# Designing a nanobody against ArdA

The target was the antirestriction protein ArdA from Rhodobacterales, possibly a single domain of it.

Target sequence: MPSTAGQSDSTSLVLYAQPYDISATGFYFHDYAEYRSKAKTCRNAYGDPVEEYDLQFIDGEPIDCALAAAIGLTQANCKAFFEAVRSWDDDDDKLRVIIAVGDCGYSFDDSTKADDFDVDIYDVESFVELAQLFIDEGVFGSLGDLPYAYIDFQAIARDLTIDYSELEIDGRTIIYRCG

Starting nanobody: QVQLQESGGGLVMTGGSLRLSCAVSGRTSIINSMAWFRQAPGKEREFVSGMRWKGGKTYSADSVKDRFTISRDKTKNTVYLQMNSLKPEDTAVYYCAARTILGILSRASASDFFYWGQGTQVTVSS

A model of the two together, with the target as the first chain:
Amino acid sequence: MPSTAGQSDSTSLVLYAQPYDISATGFYFHDYAEYRSKAKTCRNAYGDPVEEYDLQFIDGEPIDCALAAAIGLTQANCKAFFEAVRSWDDDDDKLRVIIAVGDCGYSFDDSTKADDFDVDIYDVESFVELAQLFIDEGVFGSLGDLPYAYIDFQAIARDLTIDYSELEIDGRTIIYRCG
Amino acid sequence: QVQLQESGGGLVMTGGSLRLSCAVSGRTSIINSMAWFRQAPGKEREFVSGMRWKGGKTYSADSVKDRFTISRDKTKNTVYLQMNSLKPEDTAVYYCAARTILGILSRASASDFFYWGQGTQVTVSS
Repeated sequence: MPSTAGQSDSTSLVLYAQPYDISATGFYFHDYAEYRSKAKTCRNAYGDPVEEYDLQFIDGEPIDCALAAAIGLTQANCKAFFEAVRSWDDDDDKLRVIIAVGDCGYSFDDSTKADDFDVDIYDVESFVELAQLFIDEGVFGSLGDLPYAYIDFQAIARDLTIDYSELEIDGRTIIYRCG
Repeated sequence: QVQLQESGGGLVMTGGSLRLSCAVSGRTSIINSMAWFRQAPGKEREFVSGMRWKGGKTYSADSVKDRFTISRDKTKNTVYLQMNSLKPEDTAVYYCAARTILGILSRASASDFFYWGQGTQVTVSS
């Protein structure tokens, strides 16, 4: 039996399986094995098995809630969702996937890796801050002798909104560009 | 806006330990990740170890992962590289660097880092 070293406790993650059959009672679950076990025994008021559920994120880390929303959590991707939450212990990897899948049109499945996507992401609080960052880093090339005080950062910030988008997640403002 | 200052380099015997420090100042809120790079004479600058600024997740190159540990003191805005079991091949100038783009920590390229310290020499004698 393999060691449990490096495996995180997921008891803080709570999902709910809501049967589409209104005569059946739903159940809470915390990992994929529990989902399989409880779904196997779920019956409606007539004793018939319940096979279709609306899966709902109830409680857990804000980043995992955003991941569930980005992938459109369903019975079909539920296993992959739990595996991603368990194996991606870097919130920034989860954030890349959230943006790529939720906003940039990439697909999510069992083979998805955080580095599969061509997205540029910045932790900045505004487009003016992004403009300042890009000037400082030379993204627009050399500006020669132009003093910093003469740069119209508001105009640059407006131009950046053509290619860049903004979102807020887990108290962080994120500005990103799809590739 | 971000300034980096390394310290702690020096001469050490094979098998010894050394702790490098990197003082971080300026607009630290824009930093996504910090890394240590090293450059031996005649060689290209290579990634040693990196960490997320906010989340603290770390990654180290395979050649050093069992011997070097990157860490951070949030109260001092200081990043450390603890180097144990040093070998002569660890001799290099070590650089602290900062990256603002949210990239993959395990695939950090020197070209993604805009902010660099001046470097600190580490020499491991046999």

The site spanned helices, strands and loops rich in aspartate and glutamate. All three of the binder's variable loops (CDRs) reached it, with CDR3 lying against target residues 120–122. Numbering runs sequentially along each chain, without an antibody scheme. Every structure and outcome here was computed, not measured.

## Round 1: Lys57Arg/Leu102Tyr

Lys57Arg/Leu102Tyr ranked far worse than the starting design. In CDR2, Lys57 had formed a salt bridge with target Asp89; in CDR3, Leu102 had nestled against target Asp92, Arg96 and Ile121. The variant could not be placed reliably, leaving each swap's role unclear.

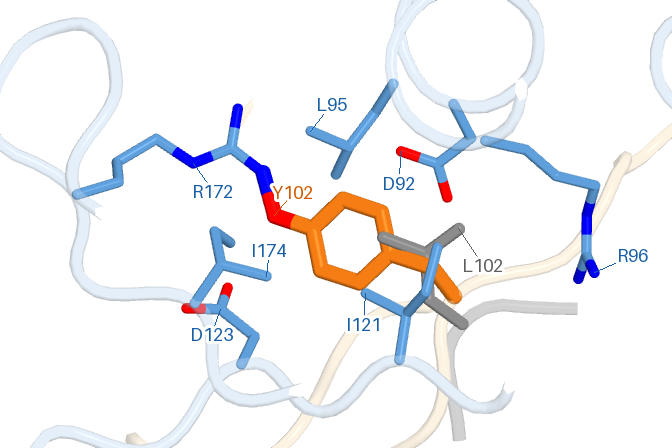
Leu102Tyr near target Asp92, Arg96 and Ile121, with the old side chain gray, the new one orange and target residues blue. Throughout, dashed lines are the polar contacts of just the one model drawn; a bond that most other predictions lack is treated as absent in the text.

## Round 2: Asn32His

Asn32His, in CDR1, also ranked far worse. Asn32 had hydrogen-bonded to target Asp92. The histidine variant had no trustworthy pose, so a poor fit for the ring was only a guess.

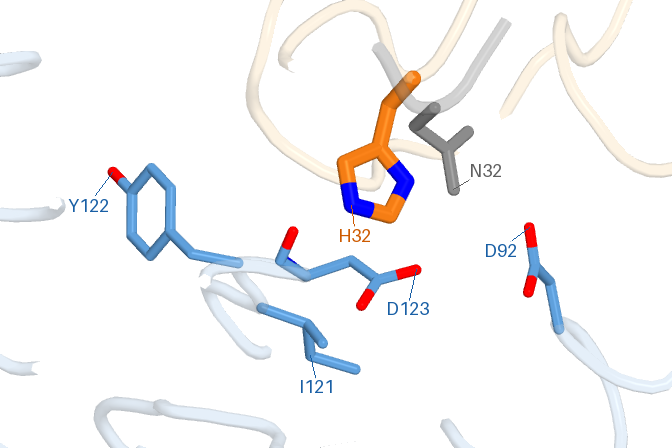
Asn32His near target Asp92 and Asp123.

## Round 3: Ile101Arg

With Ile101Arg in CDR3, the modelled interaction got stronger. Isoleucine had merely rested against target Asp120 and Tyr122. Arginine kept touching Tyr122, hydrogen-bonded to it and made a salt bridge with Asp120, probably benefiting from the opposite charge. The swap was kept.

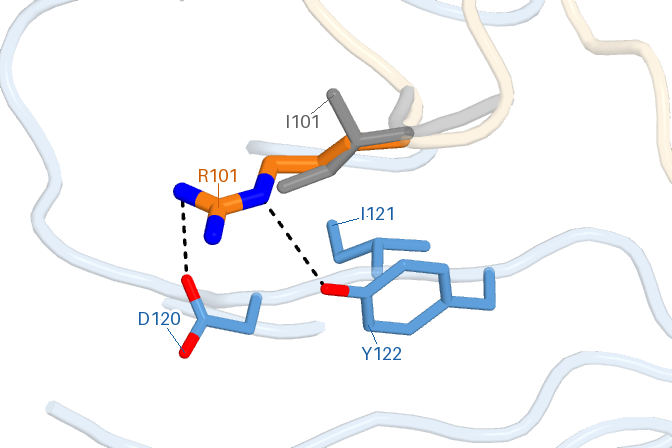
Ile101Arg beside target Asp120 and Tyr122.

## Round 4: Ile30His/Arg107Lys

Ile30His/Arg107Lys ranked better than the best design so far, and both swaps were carried forward. In CDR1, Ile30 had lain against target Glu129 and Leu133; histidine touched target Val124 and Glu129, hydrogen-bonding to the latter. In CDR3, Lys107 preserved the salt bridge to target Asp115. Binder Tyr115 also gained a hydrogen bond to target Glu137. Neither swap could be credited alone.

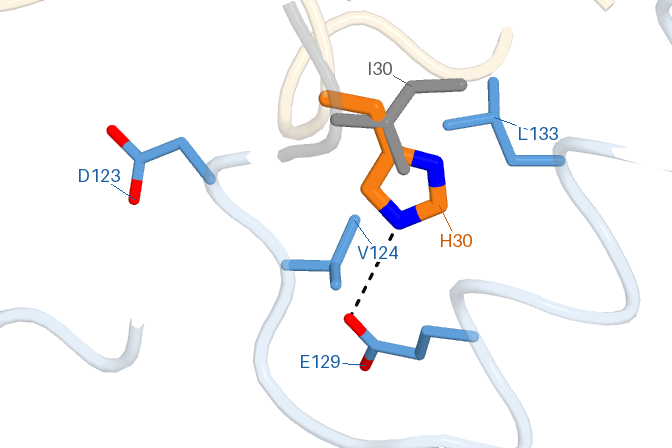
Ile30His among target Val124, Glu129 and Leu133.

## Round 5: Ile104Phe

Ile104Phe made the modelled interaction much weaker. This CDR3 isoleucine had sat against target Arg96, Ala114 and Asp115. Phenylalanine retained Ala114 but traded the others for Asp93 and Val97, suggesting that the ring could not occupy the same niche.

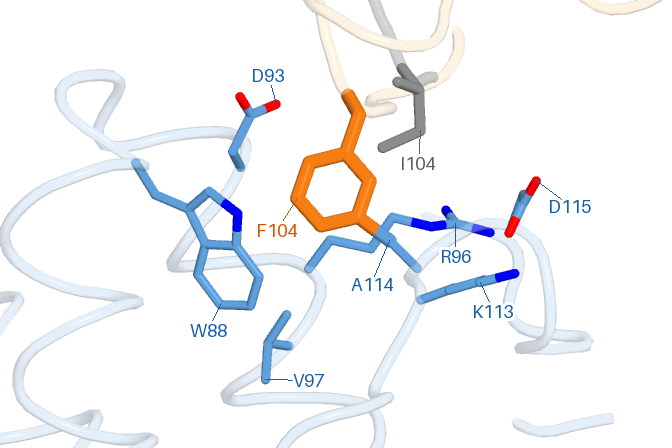
Ile104Phe among target Asp93, Arg96, Val97, Ala114 and Asp115.

## Round 6: Leu102Ile/Phe114Leu

The CDR3 pair Leu102Ile/Phe114Leu ranked worse. Ile102 kept the backbone hydrogen bonds to target Arg96 and Ile121, but its packing shifted from Arg96 toward Tyr122 and Asp123. Leu114 touched target Glu137, as phenylalanine had. Either change of shape could have been responsible.

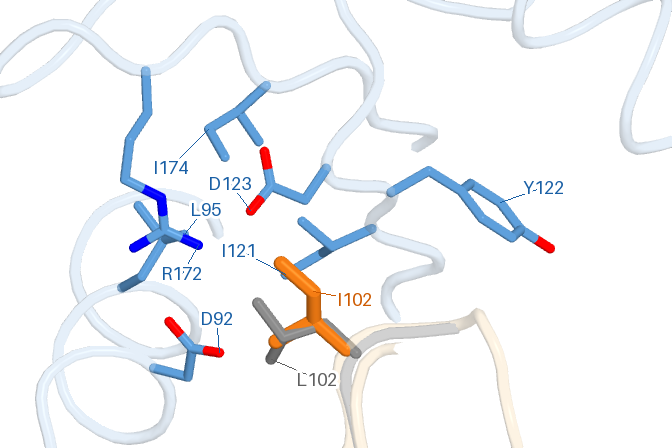
Leu102Ile near target Asp92, Ile121 and Tyr122.

## Round 7: Arg101Phe

The modelled interaction became much weaker with Arg101Phe. Arginine had paired with target Asp120, hydrogen-bonded to the backbone of Val119 and leaned on Tyr122. The uncharged ring kept only Tyr122, so losing the polar contacts was a likely cost.

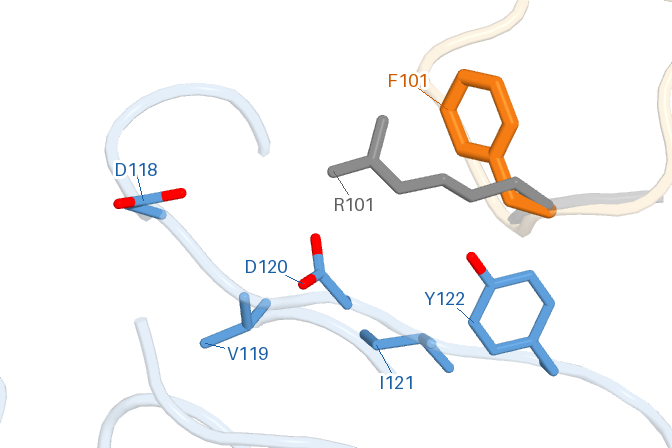
Arg101Phe beside target Val119, Asp120 and Tyr122.

## Round 8: Arg52Asn/Arg101Phe

Arg52Asn/Arg101Phe ranked far worse. In CDR2, Arg52 had made salt bridges with target Asp90, Asp92 and Asp93, whereas asparagine only hydrogen-bonded to Asp92. Phe101 again touched just target Tyr122. Since Arg101Phe had already done badly alone, the effect of Arg52Asn remained uncertain.

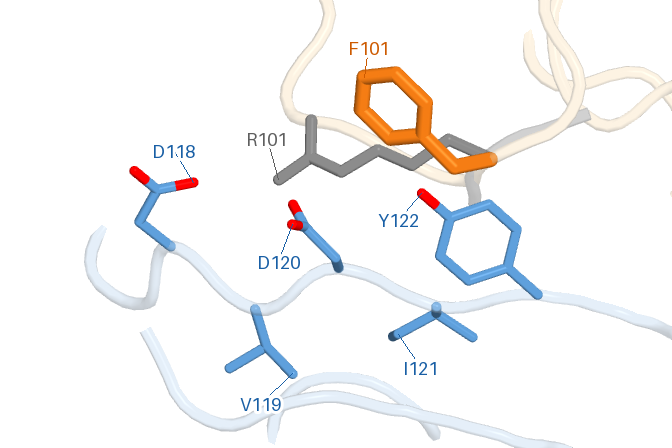
Arg101Phe with target Asp120 and Tyr122.

## Round 9: Gly103Leu

Gly103Leu ranked better and joined the best design so far. This CDR3 glycine had no consistent target contact, and leucine only grazed target Asp93 and Arg96, too little to explain the gain. Leucine may have restricted the loop's flexibility. Elsewhere, binder Lys54 gained a hydrogen bond to the backbone of target Asp123.

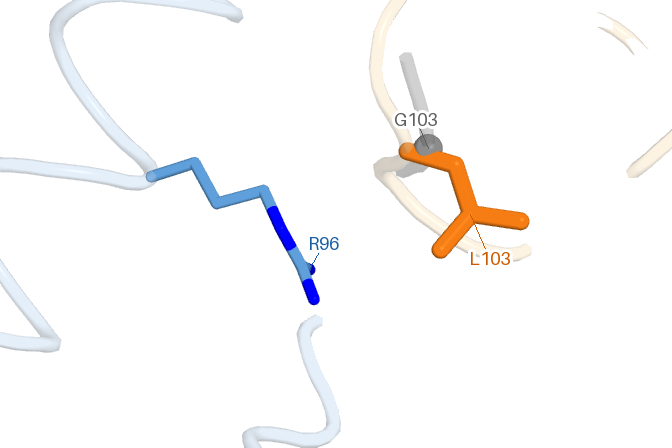
Gly103Leu near target Arg96.

## Round 10: Leu102Phe

Leu102Phe left the modelled interaction much weaker. The ring kept leucine's backbone bonds and reached further, to target residues including Leu95, Arg172 and Ile174. However, it stopped packing against target Arg96, as did binder Ile104, and binder Leu105 lost its backbone bond to target Asp93. The extra bulk may have displaced the loop.

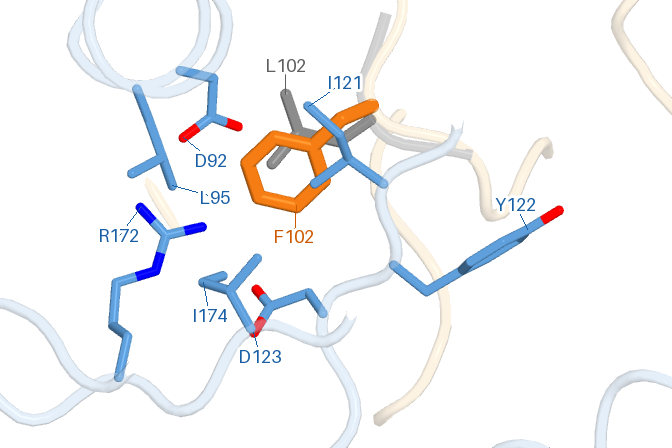
Leu102Phe among target Leu95, Ile121, Arg172 and Ile174.

## Round 11: Tyr115Phe

Tyr115Phe, at the end of CDR3, ranked worse. Phenylalanine touched target Asp136 and Glu137 but lacked the hydroxyl that had hydrogen-bonded to Glu137. That bond was probably useful, although a few contacts elsewhere also disappeared.

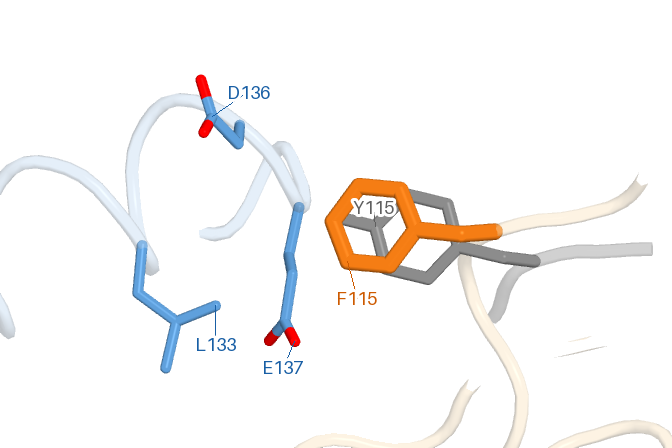
Tyr115Phe beside target Asp136 and Glu137.

## Round 12: Leu102Arg

With Leu102Arg, the design ranked far worse, and no dependable pose emerged. A long, charged side chain plausibly fitted badly where leucine had packed against target Ile121 and the positively charged Arg96.

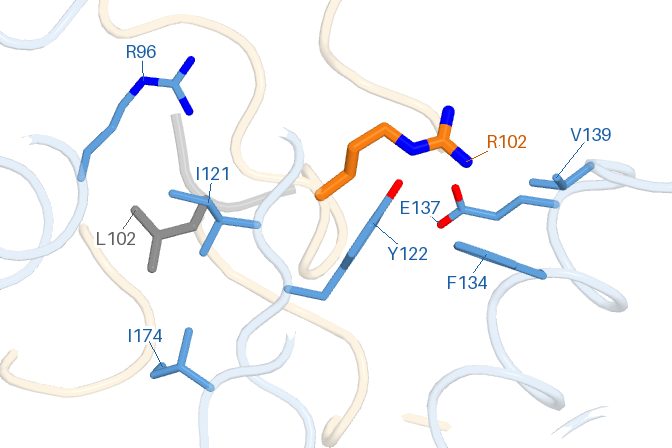
Leu102Arg laid onto the earlier design's pose, near target Arg96 and Ile121.

## Round 13: Asn32Gln/Phe114Tyr

Asn32Gln/Phe114Tyr ranked about the same and was not adopted. Gln32 preserved the hydrogen bond to target Asp92, and Tyr114 still touched target Glu137, although binder Tyr115 lost its bond there. Both conservative swaps seemed tolerated, unless their effects cancelled.

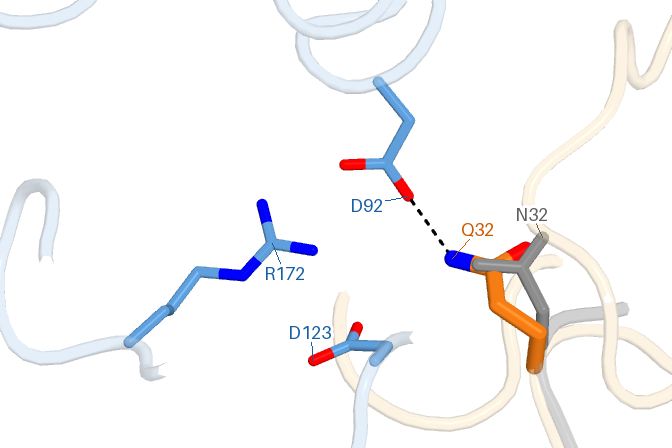
Asn32Gln beside target Asp92.

## Round 14: His30Asp

His30Asp made the modelled interaction much weaker. Histidine, by then resting on target Gln132 and Leu133, gave way to a residue with no lasting contact. Aspartate was smaller than either histidine or the original isoleucine, and this acidic surface may have repelled it.

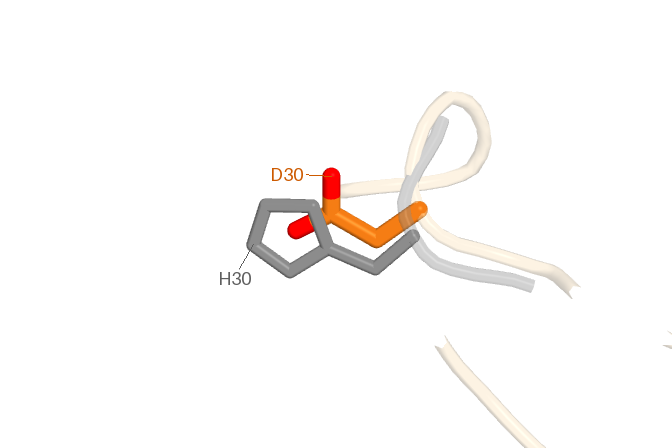
His30Asp with the old binder laid onto the new pose and no target residue close enough to draw.

## Round 15: Arg27Asp/Lys107Arg

Arg27Asp/Lys107Arg ranked worse. In CDR1, Arg27 had formed a salt bridge with target Asp136 and a hydrogen bond with Tyr148; aspartate kept neither. Arg107 maintained the bridge to target Asp115. The charge reversal looked the likelier cause, but it was not tested alone.

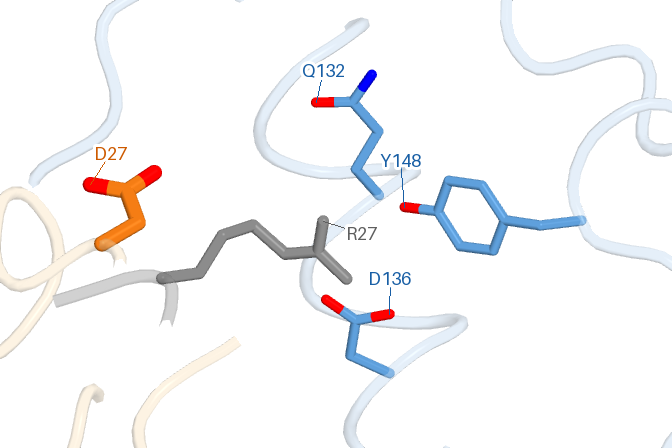
Arg27Asp near target Asp136 and Tyr148.

## Round 16: Lys54Arg/Leu105Asn

The modelled interaction was much weaker after Lys54Arg/Leu105Asn. In CDR2, Arg54 kept lysine's salt bridge to target Asp123 but lost the bond to its backbone and approached the like charge of target Arg172. In CDR3, Asn105 lost the backbone bond to target Asp93, and Lys107 no longer bridged to target Asp115. Either swap could have done the damage.

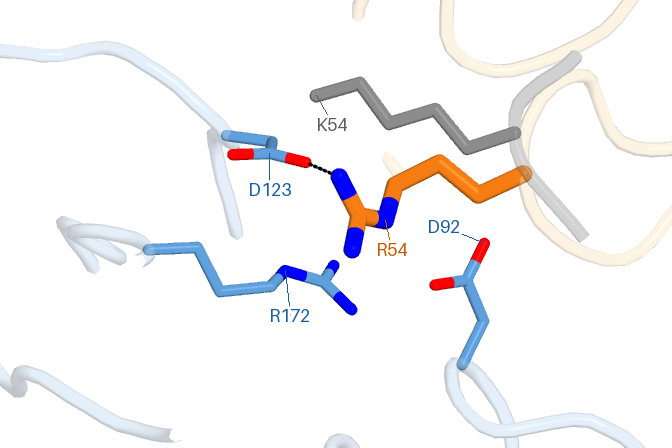
Lys54Arg near target Asp123 and Arg172, with the old binder laid onto the new pose.

## Round 17: Leu102Tyr

On its own, Leu102Tyr ranked far worse. Tyrosine added hydrogen bonds to target Asp123 and Arg172. Like phenylalanine, though, it gave up packing against target Arg96, and binder Leu105 lost its bond to target Asp93. The new bonds apparently could not compensate for a poorer fit.

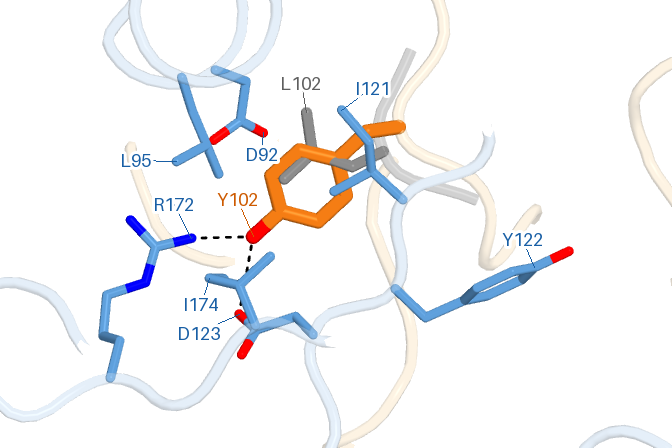
Leu102Tyr among target Ile121, Asp123 and Arg172.

## Round 18: Arg101Ile/Phe114Tyr

Arg101Ile/Phe114Tyr ranked worse. Isoleucine touched target Asp120 and Tyr122 without arginine's salt bridge, while Tyr114 added a hydrogen bond to the backbone of target Asp136. In light of rounds 3 and 7, the missing charge was the likelier explanation.

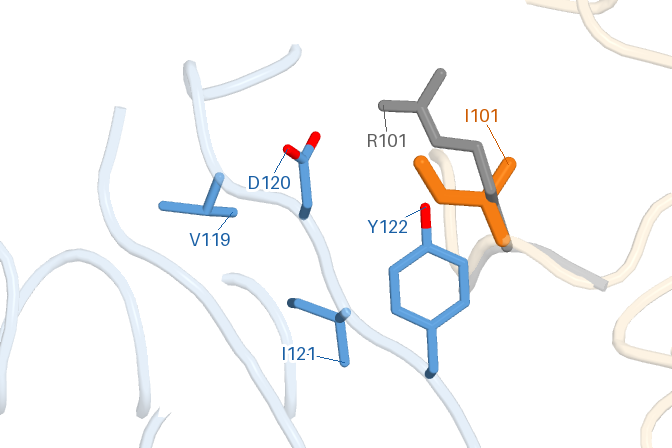
Arg101Ile beside target Asp120 and Tyr122.

## The final design

The best design overall came from round 9 and carried Ile30His/Ile101Arg/Gly103Leu/Arg107Lys. It ranked far better than the start, with a confidently predicted interface.

Final nanobody: QVQLQESGGGLVMTGGSLRLSCAVSGRTSHINSMAWFRQAPGKEREFVSGMRWKGGKTYSADSVKDRFTISRDKTKNTVYLQMNSLKPEDTAVYYCAARTRLLILSKASASDFFYWGQGTQVTVSS

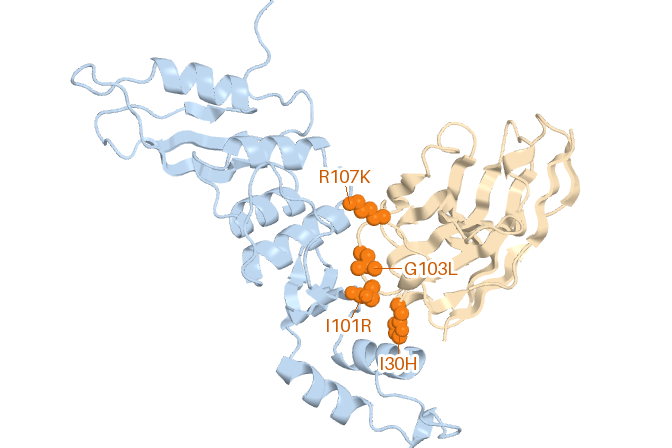
The final complex, with the target pale blue, the binder pale orange and side chains that differ from the start as orange spheres.

## What this target wants from a binder

The predictions favored positive side chains placed opposite the target's acids. The clearest case was binder Arg101 facing target Asp120. Binder Arg27, Arg52, Lys54, Lys57 and Lys107 also made salt bridges, respectively to target Asp136, the Asp90/Asp92/Asp93 cluster, Asp123, Asp89 and Asp115, though none was tested alone.

In the middle of CDR3, the models preferred aliphatic side chains: Leu102, with its backbone bonded to target Arg96 and Ile121, Ile104 alongside, and leucine over glycine at 103. Around the edges, they favored binder Tyr115 bonding to target Glu137, and accepted an amide at binder position 32 facing target Asp92 and histidine at 30 near target Leu133.

The binder changes to avoid, by these predictions, were aromatic rings at 101, 102 or 104, arginine at 102, histidine at 32, and aspartate at 30 and probably 27. As the rings at 102 showed, touching more of the target did not ensure a stronger modelled interaction.